# Side-chain changes in a minibinder against a thioesterase

The target is a thioesterase from Actinomycetota.

Target sequence: MTVGYVAAVPVRWSDIDMYQHVNHATMVTILEEARVPFLREPFGADITTIGLLIADVRVTYKDQLRLADSPLQVTMWTKRLRAVDFTLGYEVRSIGAAPESKPAVIAESQLAAVHIEEQRLVRLSAQHREYLQRWLRE

Starting binder sequence: MSEQQRRFIEAAARRADRKGVRSLEALFADLERQAEIDVAQAGEDGEDPAEYRAYRQKVIRFLWRLLSGSEEFQAHLRR

Structure prediction before any mutation:
């Protein structure tokens, strides 16, 4: 049923707003935490050389998430793959949610590969592209 | 502040020192100059130059926000 890479991301008390829900602004940080294990294989060897910058992010909230939903299930995949950037898709669910259930949050983020020292865009390597292609879907 | 953001700030400081620049404006003029070189090269490699430039500009704007918001970095430039 799961179509994508699944990461578990704990929710911290600092992620909760005054209404006992996961703060909408903090959701972007949760997505960043989720993609670390997903992208470690293709980008981890180059971590001191190649950075991944968010060029754009879009988040749609379908339902509320609470501390009790922790750790969140974050499903990720490649939505688009280009020469110097790629777009990840995300579905966020409560720990107790069935894998086929409607996600509480859906999102996408466009990530650009940047040479950290030169601070310029770089082309994704064949190895980067091969990994991301494995997770490609709409 | 994320670890990746910290690394970009530190790299920018090293670039500023290497180029002898002491203001955000001078640093970003250098980055824009390099970006135009990169855009031209992307066009020769078969990429759409307008699309590549748009991505390049997003990265530059991100760096501007990051560096202009860093008191430590701005103090570094003034030394």
């Amino acid at each position: 049923m799961t179509v994508g890479y699944v990461a578990a991301v704990p929710v911290r008390w600092s992620d909760i707003d005054m209404y006992q829900h996961v703060n909408h602004a903090t959701m972007v940080t949760i997505l960043e935490e989720a993609r670390v294990p997903f992208l470690r294989e293709p980008f981890g060897a180059d971590i001191t050389t190649i950075g991944l910058l968010i060029a754009d992010v879009r988040v749609t909230y379908k339902d509320q998430l609470r501390l009790a939903d922790s750790p969140l299930q974050v499903t990720m995949w490649t939505k688009r793959l280009r020469a110097v950037d790629f777009t990840l898709g995300y579905e966020v669910r409560s720990i107790g949610a069935a894998p086929e259930s409607k996600p509480a949050v859906i999102a996408e983020s466009q990530l650009a590969a940047v040479h950290i020292e030169e601070q310029r865009l770089v082309r994704l390597s064949a190895q980067h592209r091969e990994y991301l292609q494995r997770w490609l879907r709409e | 502040m994320s670890e990746q953001q910290r690394r970009f700030i530190e790299a920018a400081a090293r670039r500023a020192d290497r180029k002898g620049v002491r203001s955000l404006e001078a640093l970003f003029a250098d980055l824009e100059r390099q970006a135009e070189i990169d855009v031209a090269q992307a066009g020769e490699d078969g990429e759409d130059p307008a699309e590549y430039r748009a991505y390049r500009q997003k990265v530059i704007r991100f760096l501007w926000r990051l560096l202009s918001g860093s008191e430590e970095f701005q103090a570094h430039l003034r030394r």

Every structure and binding effect described here is computed, and none has been measured.

## 1. Ala11 to Asp and Val59 to Leu

What happens when binder Ala11, which rests on target Ile116, becomes Asp, and binder Val59, which touches target Val114 and Leu121, becomes Leu?

The mutant ranks far lower than the start, which remains the working design. No reliable bound arrangement emerges. A charge beside a hydrophobic residue or crowding by the larger side chains could be responsible, but the two changes cannot be separated.

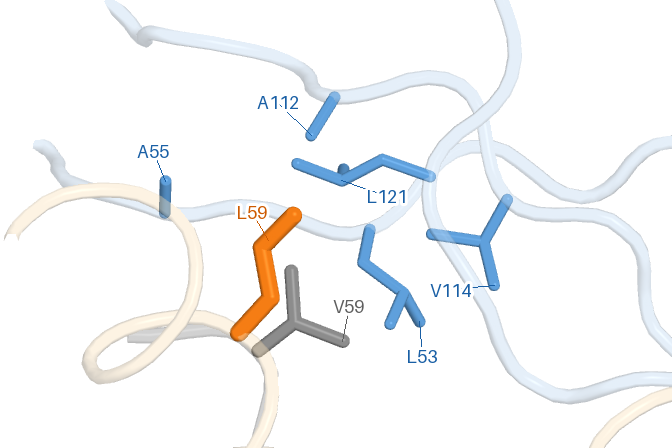
Val59 to Leu, overlaid on the earlier design's pose near target Leu53, Val114 and Leu121, with the old side chain gray, the new one orange and target residues blue. Throughout, dashed lines are the polar contacts of just the one model drawn; the text counts only contacts that most of the models share.

## 2. Leu27 to Tyr

Binder Leu27, on the second helix, has no lasting contact with the target, so what does Tyr do there?

It is predicted to bind much more tightly, and this mutant becomes the working design. Tyr27 hydrogen-bonds to target Gln119, probably because its longer, hydroxyl-tipped side chain reaches a polar partner that leucine cannot use. Binder Phe8 also gains contact with target Gln119, and binder Ala11 with target Glu117.

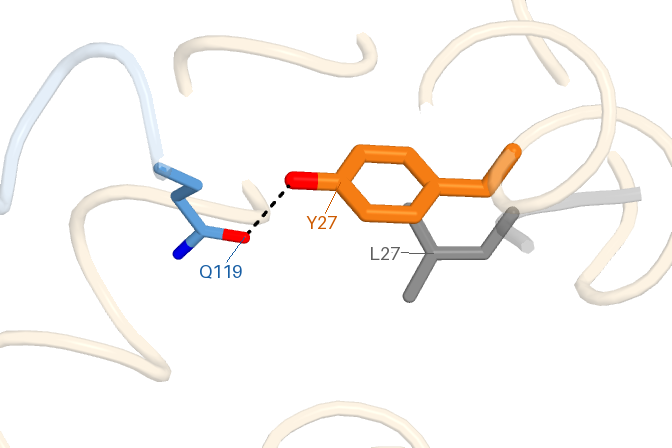
Leu27 to Tyr, with target Gln119.

## 3. Phe8 to Asp

Binder Phe8, on the first helix, lies against target Gly51, Leu53, Val114, Ile116 and Gln119, and its backbone hydrogen-bonds to that glutamine. How does Asp fare in its place?

The change is predicted to be very damaging and is dropped. The binder can no longer be placed with confidence, likely because a short, charged side chain covers little of this mostly hydrophobic patch and is costly to bury.

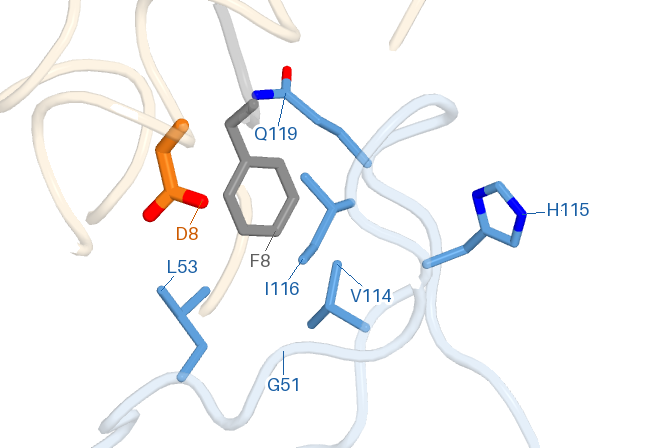
Phe8 to Asp, with target Gly51, Leu53, Val114 and Ile116.

## 4. Ala11 to Arg

Can Arg replace binder Ala11, which now touches target Ile116 and Glu117?

This mutant ranks far lower, so alanine stays. Although arginine could in principle pair with the glutamate, no dependable complex is modelled. The first helix probably sits too close to the target loop here to admit a long side chain.

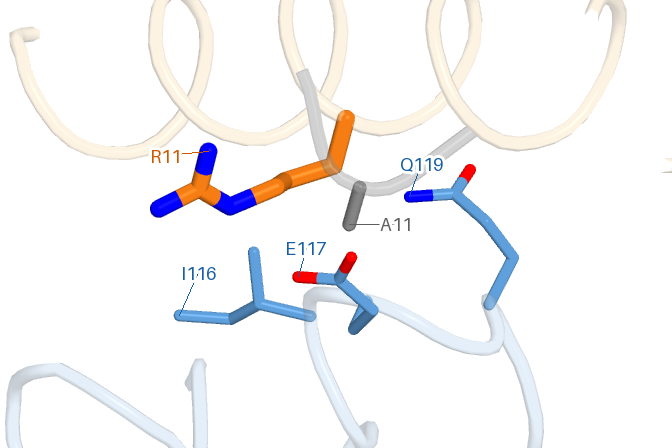
Ala11 to Arg, with target Ile116, Glu117 and Gln119.

## 5. Phe8 to Met

What if binder Phe8, spanning the patch around target Leu53, Val114 and Ile116, becomes Met?

Binding is predicted to be weaker, and Phe is retained. Met8 keeps the backbone hydrogen bond to target Gln119 but packs only against target Ile116, which binder Arg7 stops touching. A flexible hydrophobic chain seems to cover less of the patch than a flat ring.

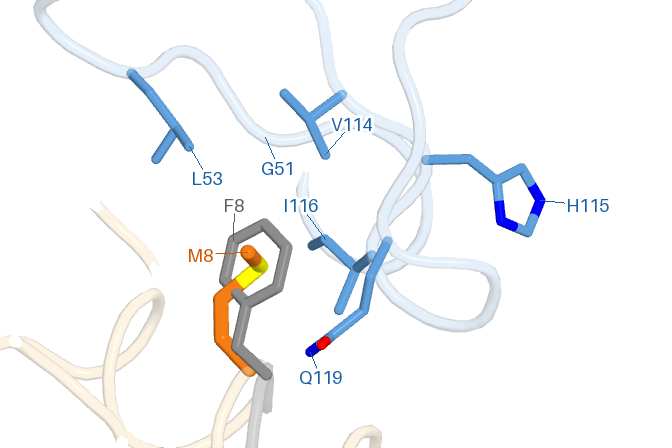
Phe8 to Met, with target Leu53, Val114, Ile116 and Gln119.

## 6. Phe8 to Ile

How does the branched Ile compare with binder Phe8 on that same patch?

It ranks lower than the working design and is set aside. The backbone bond to target Gln119 survives, but Ile8 rests only on target Leu53, and binder Arg7 again loses target Ile116. Hydrophobicity apparently is not enough without the breadth of the ring.

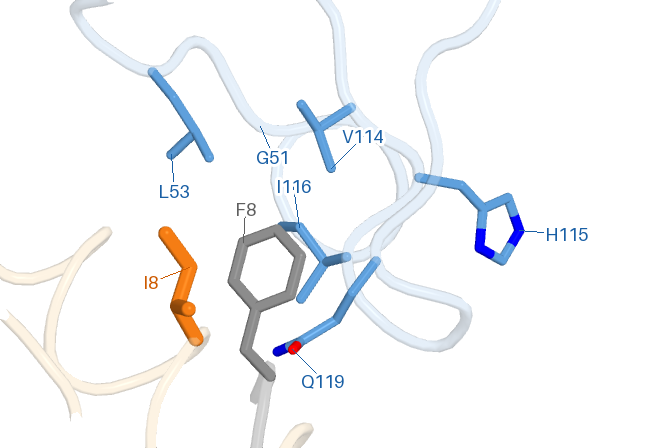
Phe8 to Ile, with target Leu53, Val114, Ile116 and Gln119.

## 7. Arg7 to His

Does it matter if binder Arg7, which leans on target Thr48 and Ile116, becomes His?

The change is predicted to be tolerated, with no clear gain, and is not adopted. His7 touches the same residues, which suggests that this position supplies packing more than charge.

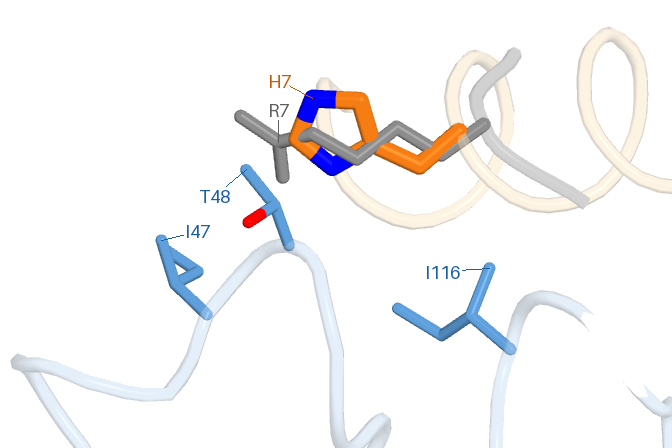
Arg7 to His, with target Ile47, Thr48 and Ile116.

## 8. Ala11 to Leu and Leu67 to Arg

Binder Ala11 sits against target Ile116 and Glu117, while binder Leu67 only grazes target Gln119. What follows when they become Leu and Arg, respectively?

The pair is predicted to be very harmful and is discarded. No convincing binding arrangement is found. Neither change is isolated, but every mutant so far with a larger residue at position 11 has ranked far lower, making crowding there a plausible cause.

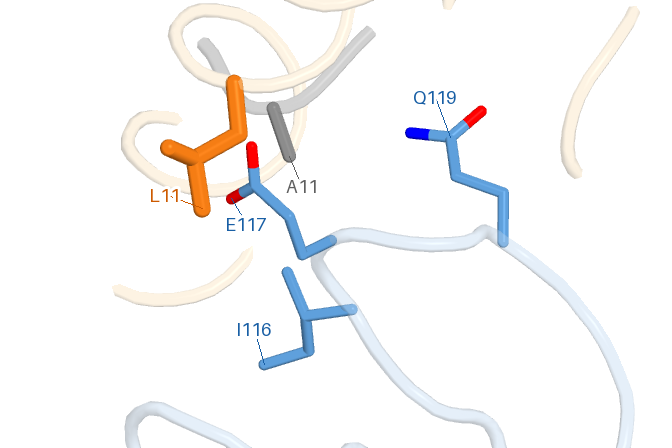
Ala11 to Leu, overlaid on the earlier design's pose, with target Ile116, Glu117 and Gln119.

## 9. Arg56 to Ser and Phe62 to Trp

On the third helix, binder Arg56 hydrogen-bonds to the backbone of target Gln119 and touches target Leu121, while binder Phe62 meets target Leu53. What comes of Ser at 56 with Trp at 62?

The mutant ranks higher, and both changes enter the working design. Ser56 gives up the hydrogen bond and only brushes target Leu121, while Trp62 stays on target Leu53. The larger ring may cover that leucine better, but the contacts do not explain the gain or show which change supplies it.

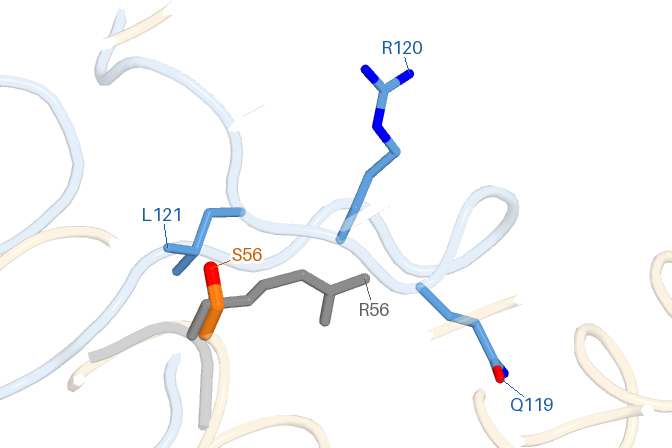
Arg56 to Ser, with target Gln119, Arg120 and Leu121.

## 10. Arg15 to Ile and Ala35 to Leu

What if binder Arg15, hydrogen-bonded to the backbone of target Glu118, becomes Ile, while binder Ala35, with no consistent target contact, becomes Leu?

The mutant is predicted to bind more weakly, and neither change is kept. Ile15 lies against target Gln119 without the hydrogen bond, and Leu35 still finds no steady partner. Binder Arg18 also loses its polar links to target Glu117 and Glu118. A looser hold on this acidic loop is the likely cause, though Leu35 may contribute.

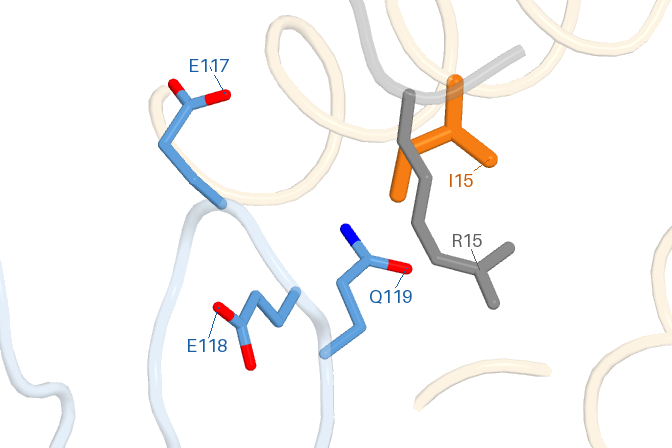
Arg15 to Ile, with target Glu117, Glu118 and Gln119.

## 11. Arg15 to Lys and Tyr55 to Leu

Binder Arg15 bonds to the backbone of target Glu118, and binder Tyr55 touches target Ala55 and Asp85 while hydrogen-bonding to target Arg82. How do Lys at 15 and Leu at 55 compare?

Together they are predicted to be advantageous, and both join the working design. Lys15 preserves the backbone bond. Leu55 loses the bond to target Arg82 and settles against target Asp85, Ala112 and Leu121, while binder Val59 loses contact with the last of these. Leucine may fit this partly hydrophobic spot better, although neither change is tested alone.

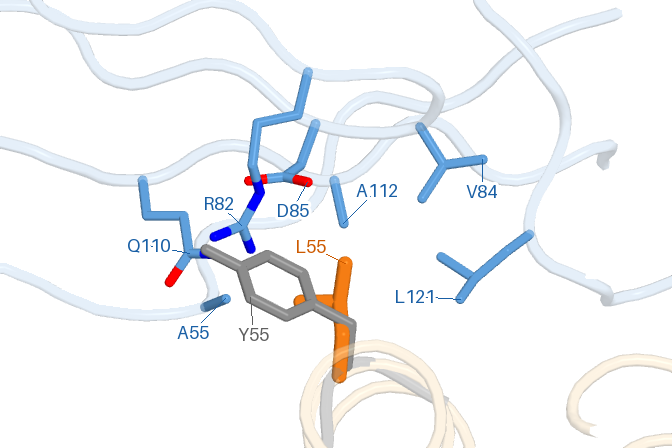
Binder Tyr55 to Leu, with target Ala55, Arg82, Asp85, Ala112 and Leu121.

## 12. Phe8 to Gln

Can the polar, uncharged Gln stand in for binder Phe8 against target Gly51, Leu53, Val114, Ile116 and Gln119?

The mutant ranks lower, so Phe remains. Gln8 keeps the backbone bond to target Gln119 and adds another hydrogen bond to it, yet packs only against target Ile116. The added bond apparently does not repay the lost hydrophobic coverage.

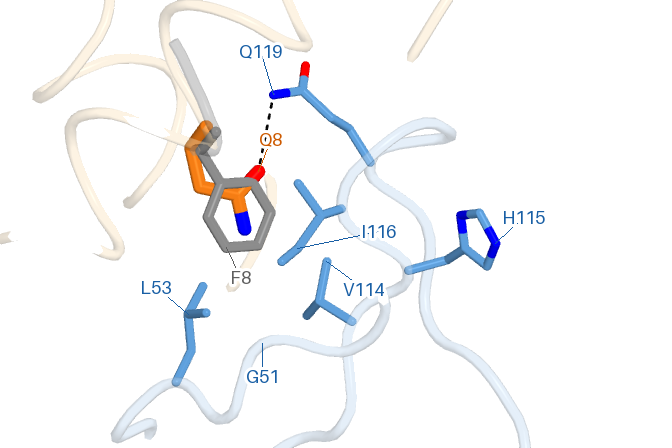
Phe8 to Gln, with target Leu53, Val114, Ile116 and Gln119.

## 13. Gln34 to Ala

What is the effect of shortening binder Gln34, which touches target Arg120 from the second helix, to Ala?

It is predicted to be harmless but no real help, and the working design is unchanged. Ala34 still touches target Arg120, so the glutamine amide probably adds little.

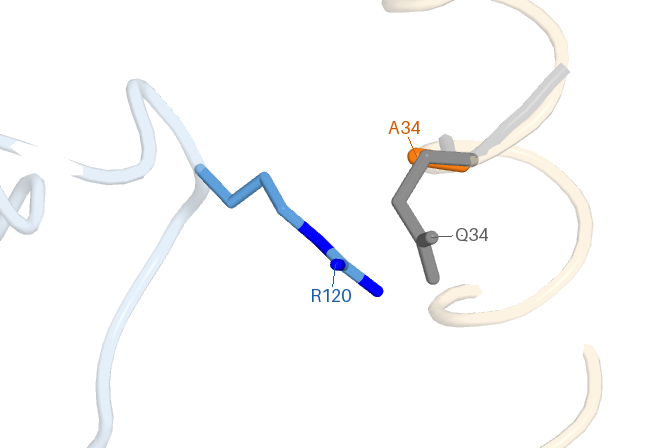
Gln34 to Ala, with target Arg120.

## 14. Gln34 to Trp

What is the effect of enlarging binder Gln34, beside target Arg120, to Trp?

The mutant ranks about level with the working design, and Gln stays. Trp34 also lies against target Arg120. With small and large residues faring alike, this looks like a roomy edge of the interface.

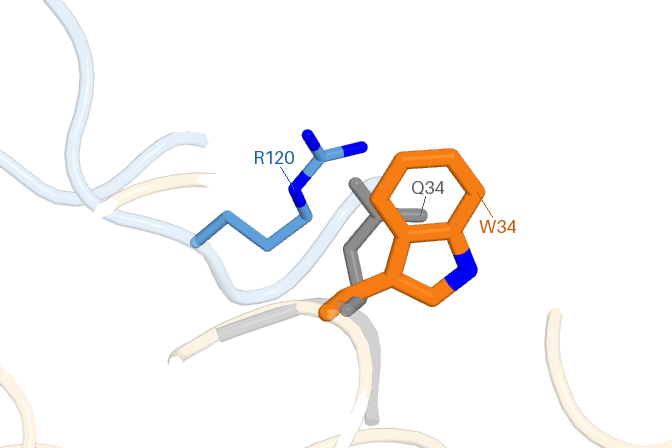
Gln34 to Trp, with target Arg120.

## 15. Gln4 to Ser

Binder Gln4 touches target Gly51 and hydrogen-bonds to the backbone of target Leu52. How does Ser do there?

Predicted binding is about the same, and the change is not carried forward. Ser4 makes no persistent contact, and binder Phe8 stops packing against target Gln119. The lost contacts do not explain this neutral result, though a bond near the end of the helix may be easily replaced by water.

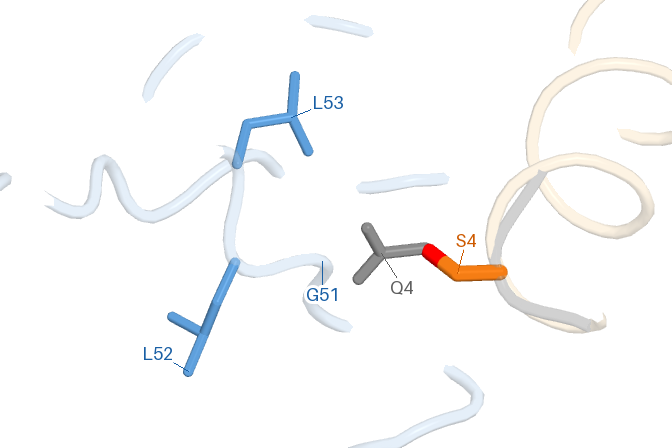
Gln4 to Ser, with target Gly51, Leu52 and Leu53.

## 16. Leu31 to Ala and Tyr52 to Phe

What happens when binder Leu31, which skims target Glu118 and Gln119, becomes Ala, and binder Tyr52, resting on target Val84 and Leu121, becomes Phe?

The pair is predicted to be tolerated without clear benefit, leaving the working design as it is. Ala31 has no steady contact, Phe52 keeps the same partners, and binder Val59 regains target Leu121. The ring at 52 probably matters more than its hydroxyl.

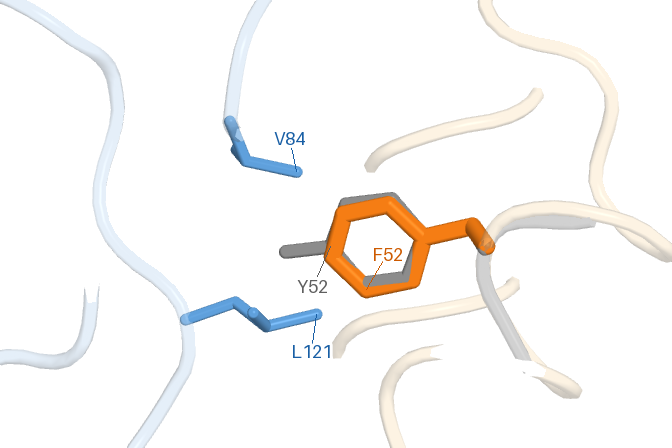
Tyr52 to Phe, with target Val84 and Leu121.

## What does this target want from a binder?

The best design overall is mutant 11, which ranks far higher than the start and has a confidently predicted interface. It carries Leu27 to Tyr, Arg56 to Ser, Phe62 to Trp, Arg15 to Lys and Tyr55 to Leu.

Final binder sequence: MSEQQRRFIEAAARKADRKGVRSLEAYFADLERQAEIDVAQAGEDGEDPAEYRALSQKVIRWLWRLLSGSEEFQAHLRR

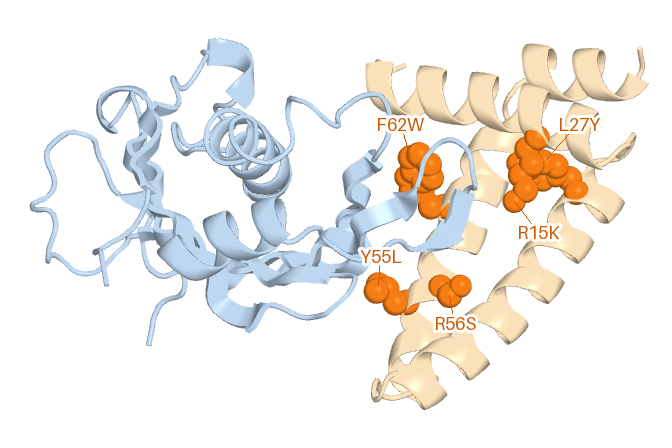
The whole final complex, with the target pale blue, the binder pale orange and side chains that differ from the start as orange spheres.

On the binder's first helix, the predictions favor Phe at 8, covering target Leu53, Val114 and Ile116, and a small Ala at 11. They also appear to favor a positive hydrogen-bond donor at 15 for the backbone of target Glu118, while binder Arg14 and Arg18 form salt bridges with target Glu117. On the second helix, Tyr27 bonding to target Gln119 gives the clearest gain from a single change.

The third helix supplies hydrophobic packing, with binder Leu55 on target Ala112 and Leu121, binder Trp62 on target Leu53, and a ring at binder position 52 on target Val84, although support for these comes from paired changes. Binder positions 4, 7 and 34 accept the alternatives tried.

The predictions argue against replacing the ring at 8 with an aliphatic, polar or especially an acidic side chain, against enlarging residue 11 and, less certainly, against a hydrophobic residue at 15.